# Side-chain edits in a minibinder against a Pseudomonas LacI family regulator

Target, a LacI family transcriptional regulator from Pseudomonas (possibly a single domain of it): MDSRPVVHLFSALAPSTKTLGPSAEAVRALAARGRGQRIARTTRQLLALGHRRIMLVSGPERDALLTNADLYGHCQVMLAEGLPLLPRLELEAAIEPVWPELATLLDEVAPTALLCSRDTLVAGLEAAVRRHAGLAGLVIVGPGSGAAGLVTSRH

Starting design, a 67-residue minibinder with three helices: DEDEDFIIFLAEALIVAYIEDIMKEKGLPELSAEKAQELVKEVTKEYGPSDLIKVLKEVLKLLEEEQ

In silico complex, binder last:
Amino acid sequence: MDSRPVVHLFSALAPSTKTLGPSAEAVRALAARGRGQRIARTTRQLLALGHRRIMLVSGPERDALLTNADLYGHCQVMLAEGLPLLPRLELEAAIEPVWPELATLLDEVAPTALLCSRDTLVAGLEAAVRRHAGLAGLVIVGPGSGAAGLVTSRH
Amino acid sequence: DEDEDFIIFLAEALIVAYIEDIMKEKGLPELSAEKAQELVKEVTKEYGPSDLIKVLKEVLKLLEEEQ
Repeated sequence: MDSRPVVHLFSALAPSTKTLGPSAEAVRALAARGRGQRIARTTRQLLALGHRRIMLVSGPERDALLTNADLYGHCQVMLAEGLPLLPRLELEAAIEPVWPELATLLDEVAPTALLCSRDTLVAGLEAAVRRHAGLAGLVIVGPGSGAAGLVTSRH
Repeated sequence: DEDEDFIIFLAEALIVAYIEDIMKEKGLPELSAEKAQELVKEVTKEYGPSDLIKVLKEVLKLLEEEQ
């Protein structure tokens, strides 16, 4: 595989744009930007609460444009603050079968917060994490809420 | 104007996606902001911001024509 950046970027686009007309692309672009902006806002809320190691969690998403928009929204905030990027966690459908591997990854990466791309991922992750003593302090949020009430701390 | 904003968004999102692919390929548990900025410079040095936007416009055009 030729790993030059442009060839790699082209391959990432190819499957998702084939089925779209021009107006459908505009609608998808607006939706994707809106999702990315919500993820960026939630990332900033976590930073305001003192989090510095934030791991993005994606669900079963088949649209690369939407996944890339969420990633961009998160990463641009982290990079602007001079903070490291952590691996993105991709969850399929069920957590229980993959929990041992997931717990090992969370121990290795050591995030203090998980930012889910969808609110529907939060409850399942909270239940799994709560049963694991080493991860009990992990904060798990979705894009629809967050901890906006404590934004006044900057340390 | 809105077309340009859309292409800029795509370019920036694809650069970040490329950085993530490097992290996956190398198995990195994290990537510092300094190292990520170095990767961004490598991508934009070869193509520049306006050249990257031009390339992305051509890629989108080609994908639309593959029907």

The site is largely helical. In the starting design, binder helix 1 lies across the target's Ala29, Ala32, Arg33 and the stretch from Asn68 to Cys75, then reaches a target loop containing Leu85, Leu86, Pro87, Arg88 and Glu90. The binder's following loop and helix 2 meet target Arg53, Leu79, Gly82 and Leu85.

Nothing here has been tested experimentally: all structures and effects on binding are computed predictions. Each variant is made from, and compared with, the best design so far, called the incumbent. Edited residues always belong to the binder.

## 1. Met23→Arg

Met23→Arg gives a far poorer predicted binder. Met23, in helix 1, rests against target Leu85, Leu86 and Pro87, whereas the variant cannot be placed with confidence. A charged group plausibly suits this nonpolar patch less well than methionine does, at least in this sequence background.

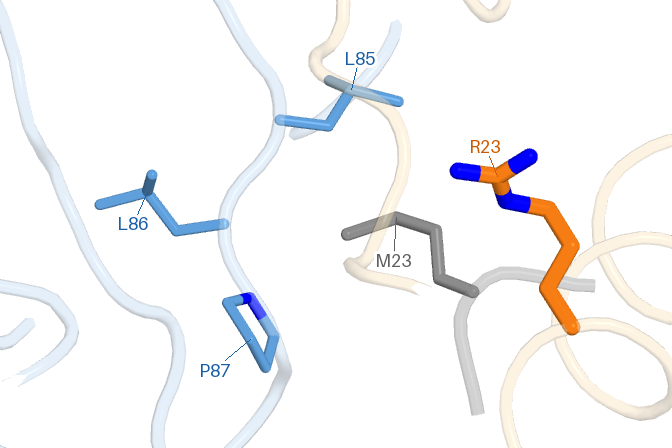
Met23→Arg overlaid on the incumbent's pose near target Leu85, Leu86 and Pro87, with the old side chain gray, the new one orange and target residues blue. Each close-up shows one of several predicted models, with close polar atoms joined by dashes; the description keeps to bonds found in a majority of the models.

## 2. Ala13→Val

With Ala13→Val, the design ranks higher and becomes the incumbent. Both side chains contact target Asn68 and Tyr72 from helix 1, so valine's extra methyl groups probably fill the same space more completely. The pose shifts, and the gain comes despite binder Glu20 now lying near the like-charged target Glu90.

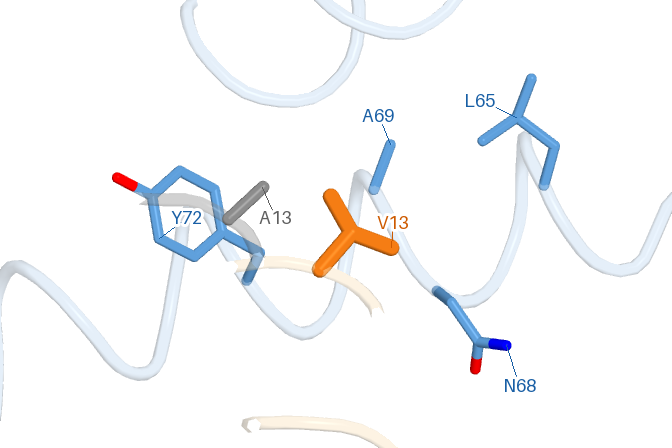
Ala13→Val with target Leu65, Asn68, Ala69 and Tyr72.

## 3. Leu63→Ile

The Leu63→Ile variant ranks far lower. In the incumbent, this helix 3 leucine lies against target Glu25 and Leu65; with isoleucine, no reliable pose emerges. The two are equally large and both nonpolar, which suggests that shape matters: branching next to the backbone may disturb the helix or its fit.

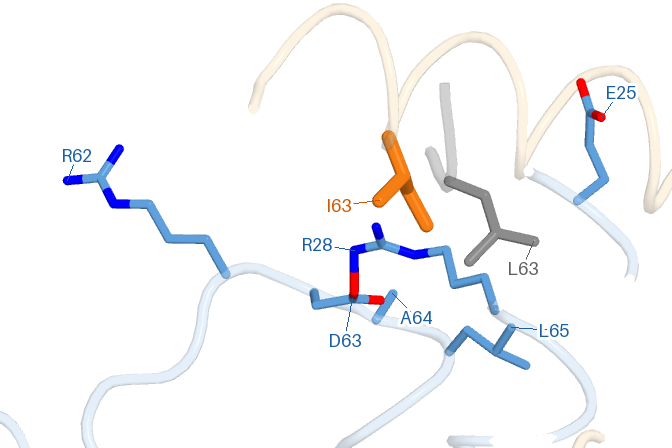
Leu63→Ile superposed on the incumbent's pose near target Glu25 and Leu65.

## 4. Phe9→Tyr, Glu46→Arg, Leu60→Thr

Together, Phe9→Tyr, Glu46→Arg and Leu60→Thr make a much poorer predicted binder, with no dependable placement. Phe9 in helix 1 sits against target Ala32, Arg33 and Tyr72, while Glu46 (helix 2) and Leu60 (helix 3) only graze target Pro5 and Glu25, respectively. A buried hydroxyl at 9 or a weakened helix 3 could be responsible, but no edit is isolated.

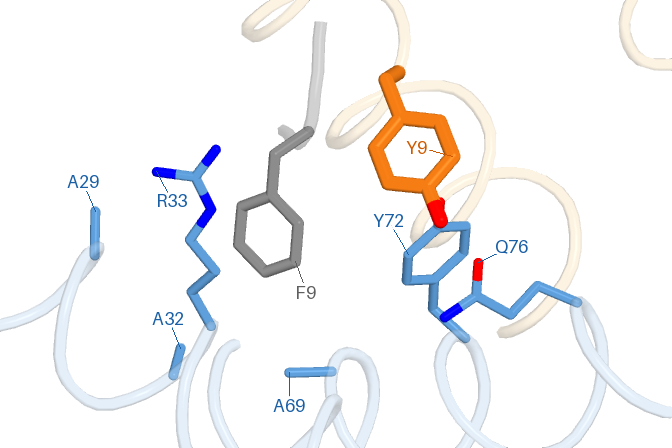
Phe9→Tyr overlaid on the incumbent's pose among target Ala32, Arg33 and Tyr72.

## 5. Val16→Ile

Val16→Ile leaves the ranking about level, and the incumbent stays. Isoleucine meets the same target residues from helix 1 as valine does: Leu71, Tyr72 and Cys75. This hydrophobic patch appears to have room for an added carbon without rewarding it.

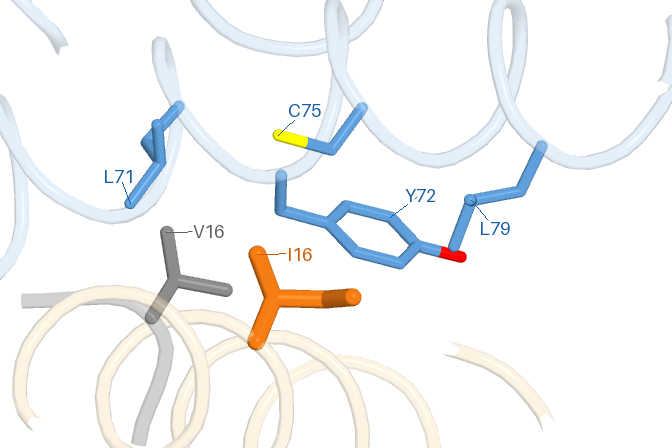
Val16→Ile beside target Leu71, Tyr72, Cys75 and Leu79.

## 6. Glu20→Asp, Lys45→His, Glu64→Val

The variant carrying Glu20→Asp, Lys45→His and Glu64→Val ranks much lower. Its position on the target is uncertain. In the incumbent, Glu20 of helix 1 leans on target Leu71 and forms a salt bridge with target Arg88, which the shorter aspartate might struggle to reach. Lys45 (helix 2) has no consistent contact and Glu64 (helix 3) lies near target Glu25, but neither edit can be excluded as a cause.

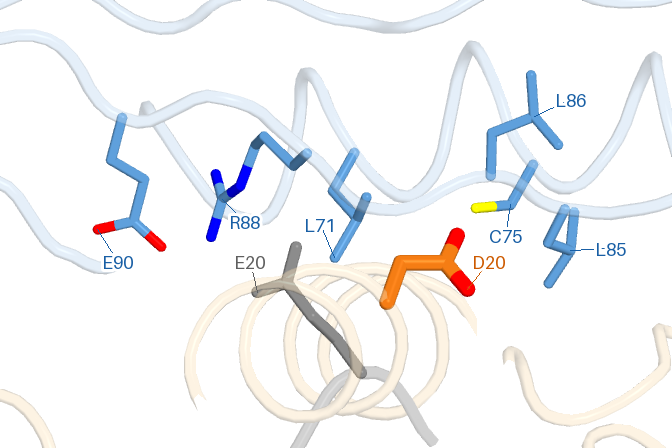
Glu20→Asp placed on the incumbent's pose near target Leu71, Arg88 and Glu90.

## 7. Asp3→Glu, Ile8→Phe, Gly48→His

Combining Asp3→Glu, Ile8→Phe and Gly48→His yields a far poorer predicted binder that has no reliable pose. The old contacts do not explain this: in helix 1, Asp3 only brushes target Leu20 and Ile8 has no stable partner, nor does Gly48 in the loop before helix 3. Replacing a loop glycine might strain the binder's own fold.

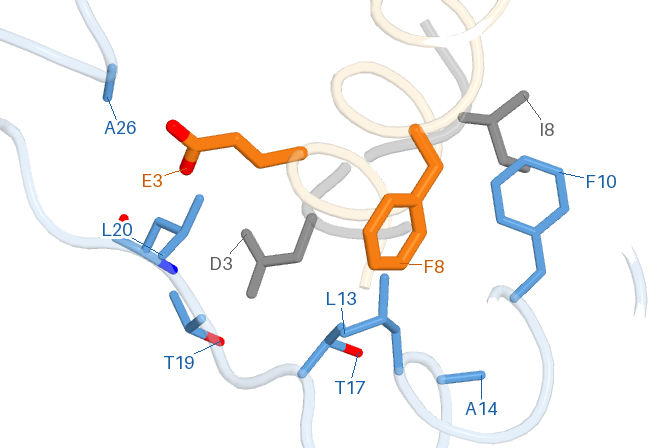
Asp3→Glu and Ile8→Phe overlaid on the incumbent's pose, with target Phe10, Leu13, Thr17 and Leu20.

## 8. Phe6→Gln, Glu12→Asp, Tyr47→Arg

After Phe6→Gln, Glu12→Asp and Tyr47→Arg, the design ranks lower. In helix 1, Gln6 makes only glancing contacts around target Leu30 and Arg33, as Phe6 does, and Asp12 keeps the hydrogen bond to target Tyr72. Arg47 in helix 2 gives up tyrosine's faint contact with target Arg4, Pro5 and Val6. The pose shifts and binder Met23 loses target Leu86 and Pro87, so the cost may arise away from the edits.

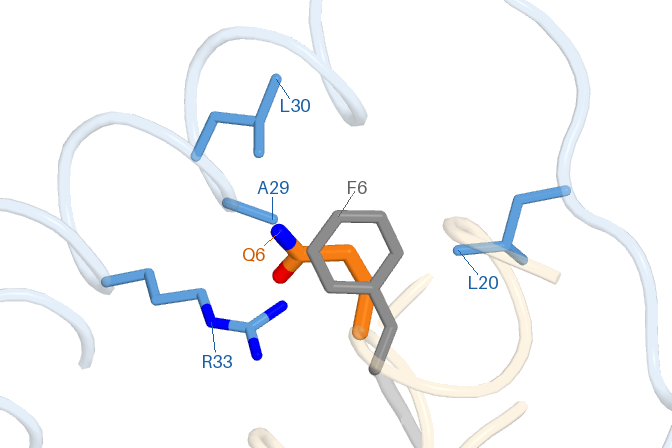
Phe6→Gln near target Leu20, Ala29, Leu30 and Arg33.

## 9. Ile8→Trp, Pro29→Val, Ala33→Met

Ile8→Trp, Pro29→Val and Ala33→Met produce a poorer predicted binder. Trp8 newly reaches target Arg4. In the loop after helix 1, Val29 settles against target Val109, where proline only skims Leu86, Pro87 and Val109. Met33 in helix 2 keeps target Gly82 and adds Leu79. These gains leave the decline unexplained, and show that added contact need not improve a design.

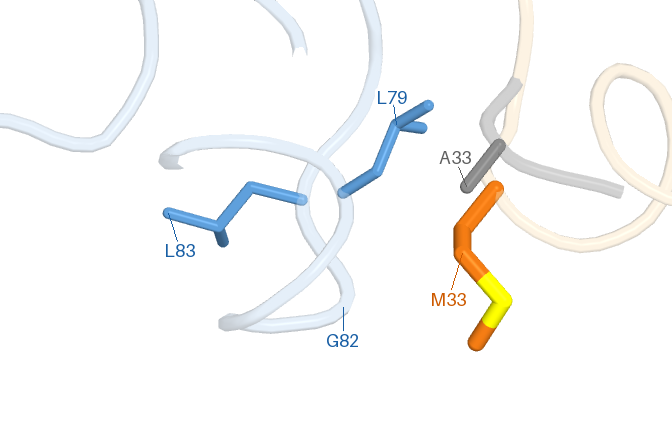
Ala33→Met with target Leu79, Gly82 and Leu83.

## 10. Leu31→Ala

Leu31→Ala ranks far below the incumbent. This loop residue makes a backbone-to-backbone hydrogen bond with target Leu85, and the variant has no trustworthy pose. Alanine has the same backbone groups, so the larger side chain probably helps hold the loop in position for that bond.

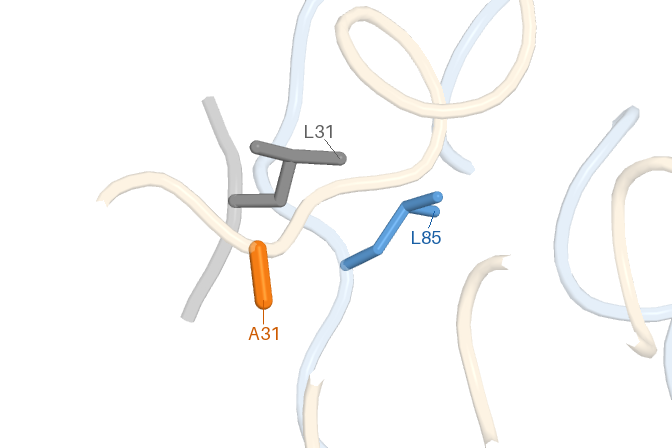
Leu31→Ala superposed on the incumbent's pose beside target Leu85.

## 11. Met23→Ser, Leu31→Met, Pro49→Leu

With Met23→Ser, Leu31→Met and Pro49→Leu, the result is a poorer predicted binder. Ser23 loses methionine's contacts with target Leu85, Leu86 and Pro87, a likely though unisolated cause. Met31 preserves the backbone bond to target Leu85, consistent with a need for bulk there. Position 49, in helix 3, stays out of regular contact. The pose shifts, bringing binder Glu30 against target Leu86.

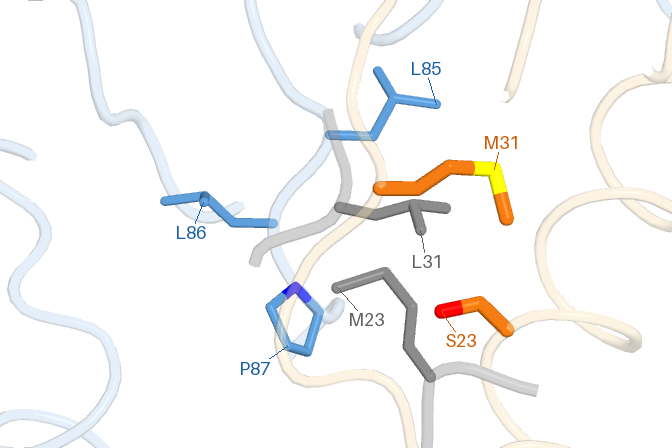
Met23→Ser and Leu31→Met near target Leu85, Leu86 and Pro87.

## 12. Val16→Met, Glu64→His, Glu66→Arg

Val16→Met, Glu64→His and Glu66→Arg make little difference to the ranking, and none is kept. Met16 trades target Leu71 for Leu79 while retaining Tyr72 and Cys75. In helix 3, His64 removes a like-charge pairing with target Glu25. Arg66 loses both a salt bridge to target Arg28 and an unfavorable approach to target Asp63. Gains and losses may cancel.

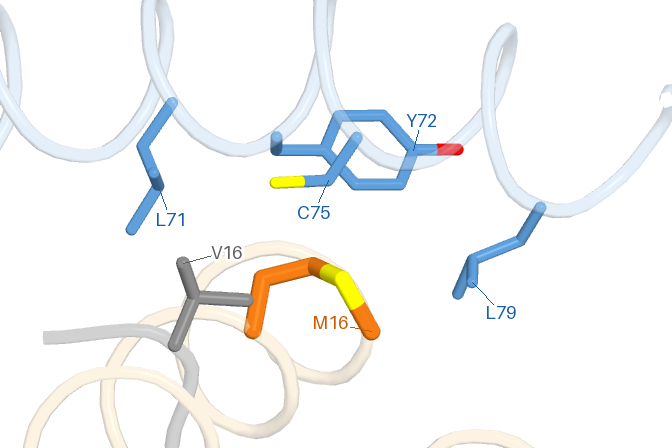
Val16→Met beside target Leu71, Tyr72, Cys75 and Leu79.

## 13. Leu63→Glu

Leu63→Glu is a much poorer predicted binder. The leucine's contacts with target Glu25 and Leu65 give way to an unresolved pose. Repulsion from Glu25 may contribute, but uncharged isoleucine fares as badly, so the common explanation is more likely the loss of leucine's particular fit.

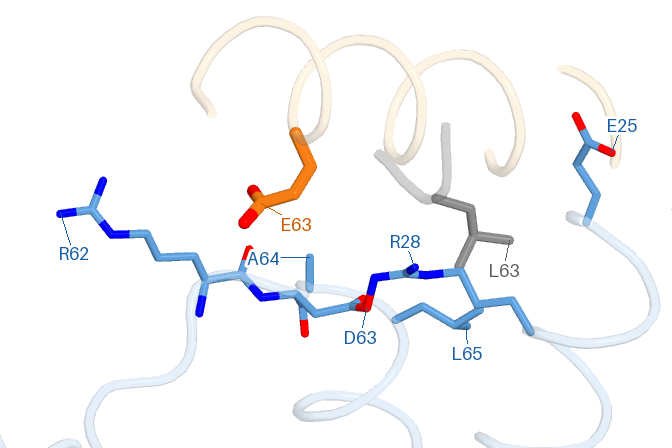
Leu63→Glu overlaid on the incumbent's pose near target Glu25, Asp63 and Leu65.

## 14. Glu12→Asn, Pro29→Leu, Glu64→Ile

The combination of Glu12→Asn, Pro29→Leu and Glu64→Ile is a better predicted binder, and all three edits carry forward. Asn12 keeps the contact and hydrogen bond with target Tyr72 without a charge. Leu29 lies against target Glu108 and Val109, a firmer contact than proline's. Ile64 has no lasting partner but removes the like charge near target Glu25. As the pose shifts, binder Lys24 also moves away from target Arg88.

Better packing and less repulsion plausibly help, but no single edit can be credited. Valine at 29 and histidine at 64 each make part of these changes in earlier variants that bring no improvement.

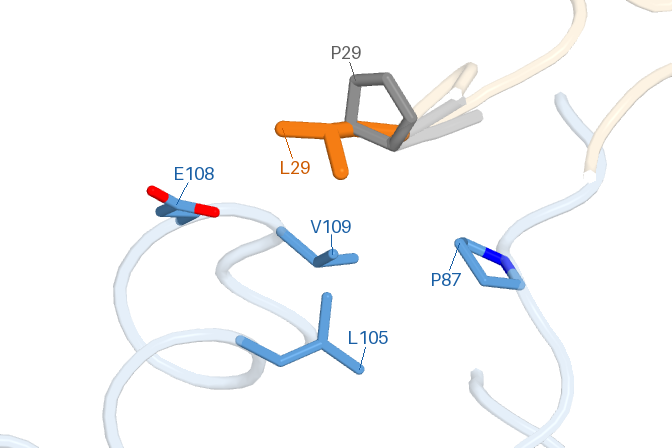
Pro29→Leu with target Pro87, Leu105, Glu108 and Val109.

## 15. Val16→Ile, Met23→Arg, Ile53→Lys

Adding Val16→Ile, Met23→Arg and Ile53→Lys leaves the rank essentially unchanged, so the incumbent stands. Ile16 reaches target Cys75, which Val16 no longer does. Arg23 retains only target Pro87, and position 53 in helix 3 has no persistent contact.

In the shifted pose, binder Glu20 exchanges its salt bridge and packing with target Arg88 for a hydrogen bond to that residue's backbone, and moves away from target Glu90. Binder Glu30 and Ala36 pick up target Leu86 and Leu85, respectively. These contacts may compensate for methionine's absence; the cost of Arg23 evidently depends on context.

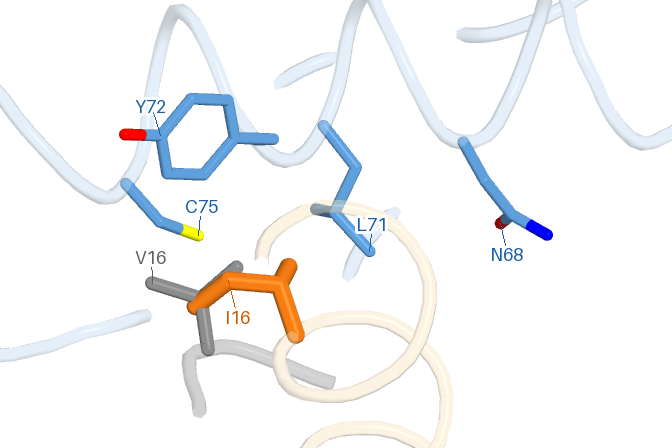
Val16→Ile near target Asn68, Leu71, Tyr72 and Cys75.

## 16. Val16→Ile, Tyr18→Lys, Lys61→Arg

A variant with Val16→Ile, Tyr18→Lys and Lys61→Arg ranks about even with the incumbent and is not adopted. Ile16 again adds target Cys75, and a shift in pose sets binder Leu31 against target Leu85. Positions 18 (helix 1) and 61 (helix 3) lack steady partners before and after, which may explain their tolerance.

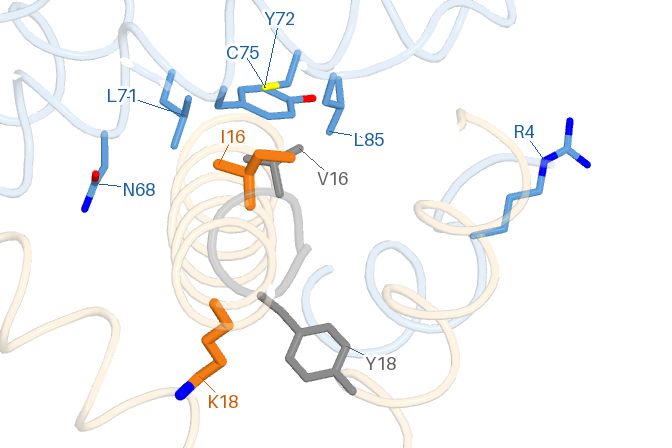
Val16→Ile and Tyr18→Lys with target Arg4, Leu71, Tyr72 and Cys75.

## 17. Glu66→Ile

Glu66→Ile is neither a better nor a poorer predicted binder to any clear degree, and Glu66 stays. In this incumbent the glutamate has no regular partner, and isoleucine merely grazes target Pro22. Binder Val59 gains contact with target Leu13, but the end of helix 3 seems too peripheral to repay added hydrophobicity.

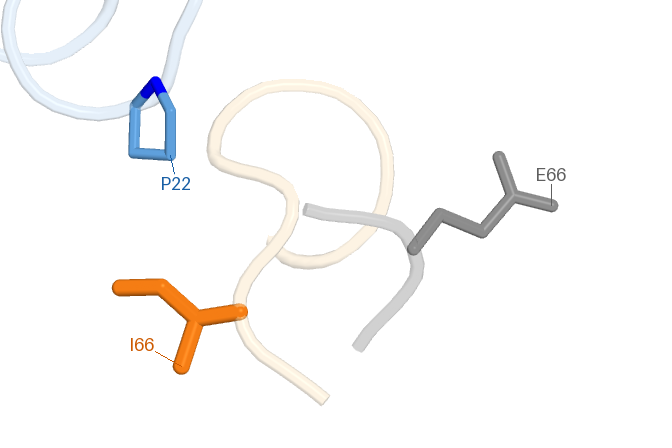
Glu66→Ile near target Pro22, with the earlier binder laid onto the new pose.

## 18. Glu2→Gln

With Glu2→Gln, the ranking holds roughly steady and the incumbent is retained. Neither residue consistently touches the target from the start of helix 1, so the charge there probably matters little. Binder Tyr18 gains contacts with target Pro5 and His8 without evident benefit.

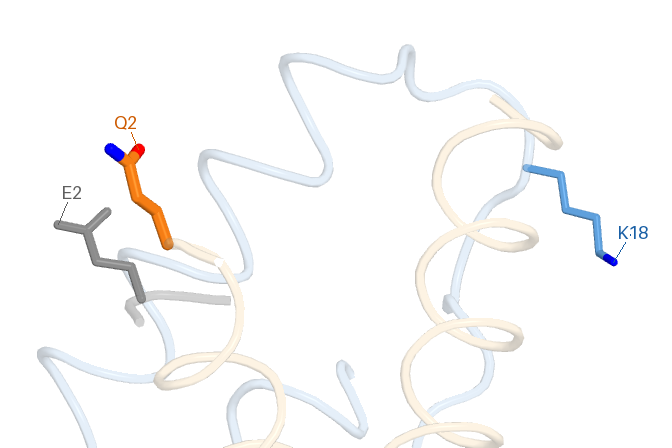
Glu2→Gln with target Lys18.

## The resulting design

The best design is variant 14, which carries Glu12→Asn, Ala13→Val, Pro29→Leu and Glu64→Ile. It is a far better predicted binder than the starting design, and its interface is modelled with confidence.

Final sequence: DEDEDFIIFLANVLIVAYIEDIMKEKGLLELSAEKAQELVKEVTKEYGPSDLIKVLKEVLKLLIEEQ

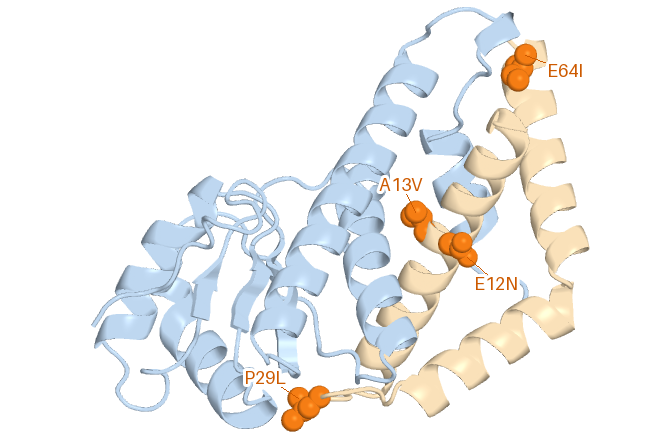
The whole final complex, with the target pale blue, the binder pale orange and side chains that differ from the start as orange spheres.

## What the predictions favor

The predictions favor a largely nonpolar face on binder helix 1, centered on target Tyr72. Binder Phe9 covers target Ala32, Arg33, Ala69 and Tyr72. Valine is preferred to alanine at binder position 13, the only benefit traced to a single edit. Position 16 accepts valine, isoleucine or methionine, while position 12 suits a hydrogen-bonding partner for target Tyr72 and needs no charge.

Along the target's loop, the favored arrangement has binder Glu20 paired with target Arg88, binder Lys24 with target Glu90, and a long nonpolar side chain at 23 over target Leu85 to Pro87. The binder's own loop contributes Leu29 against target Glu108 and Val109, Glu30 paired with target Arg53, and a bulky residue at 31 whose backbone bonds to target Leu85.

The predictions argue against shrinking binder Leu31 or replacing binder Leu63, although the latter is not among the final pose's main contacts. Serine or arginine at 23 is risky, and changes to Phe9 or Glu20 warrant caution, though these appear only alongside other edits. Extra bulk at 16 and isolated edits near the binder's ends bring no predicted gain.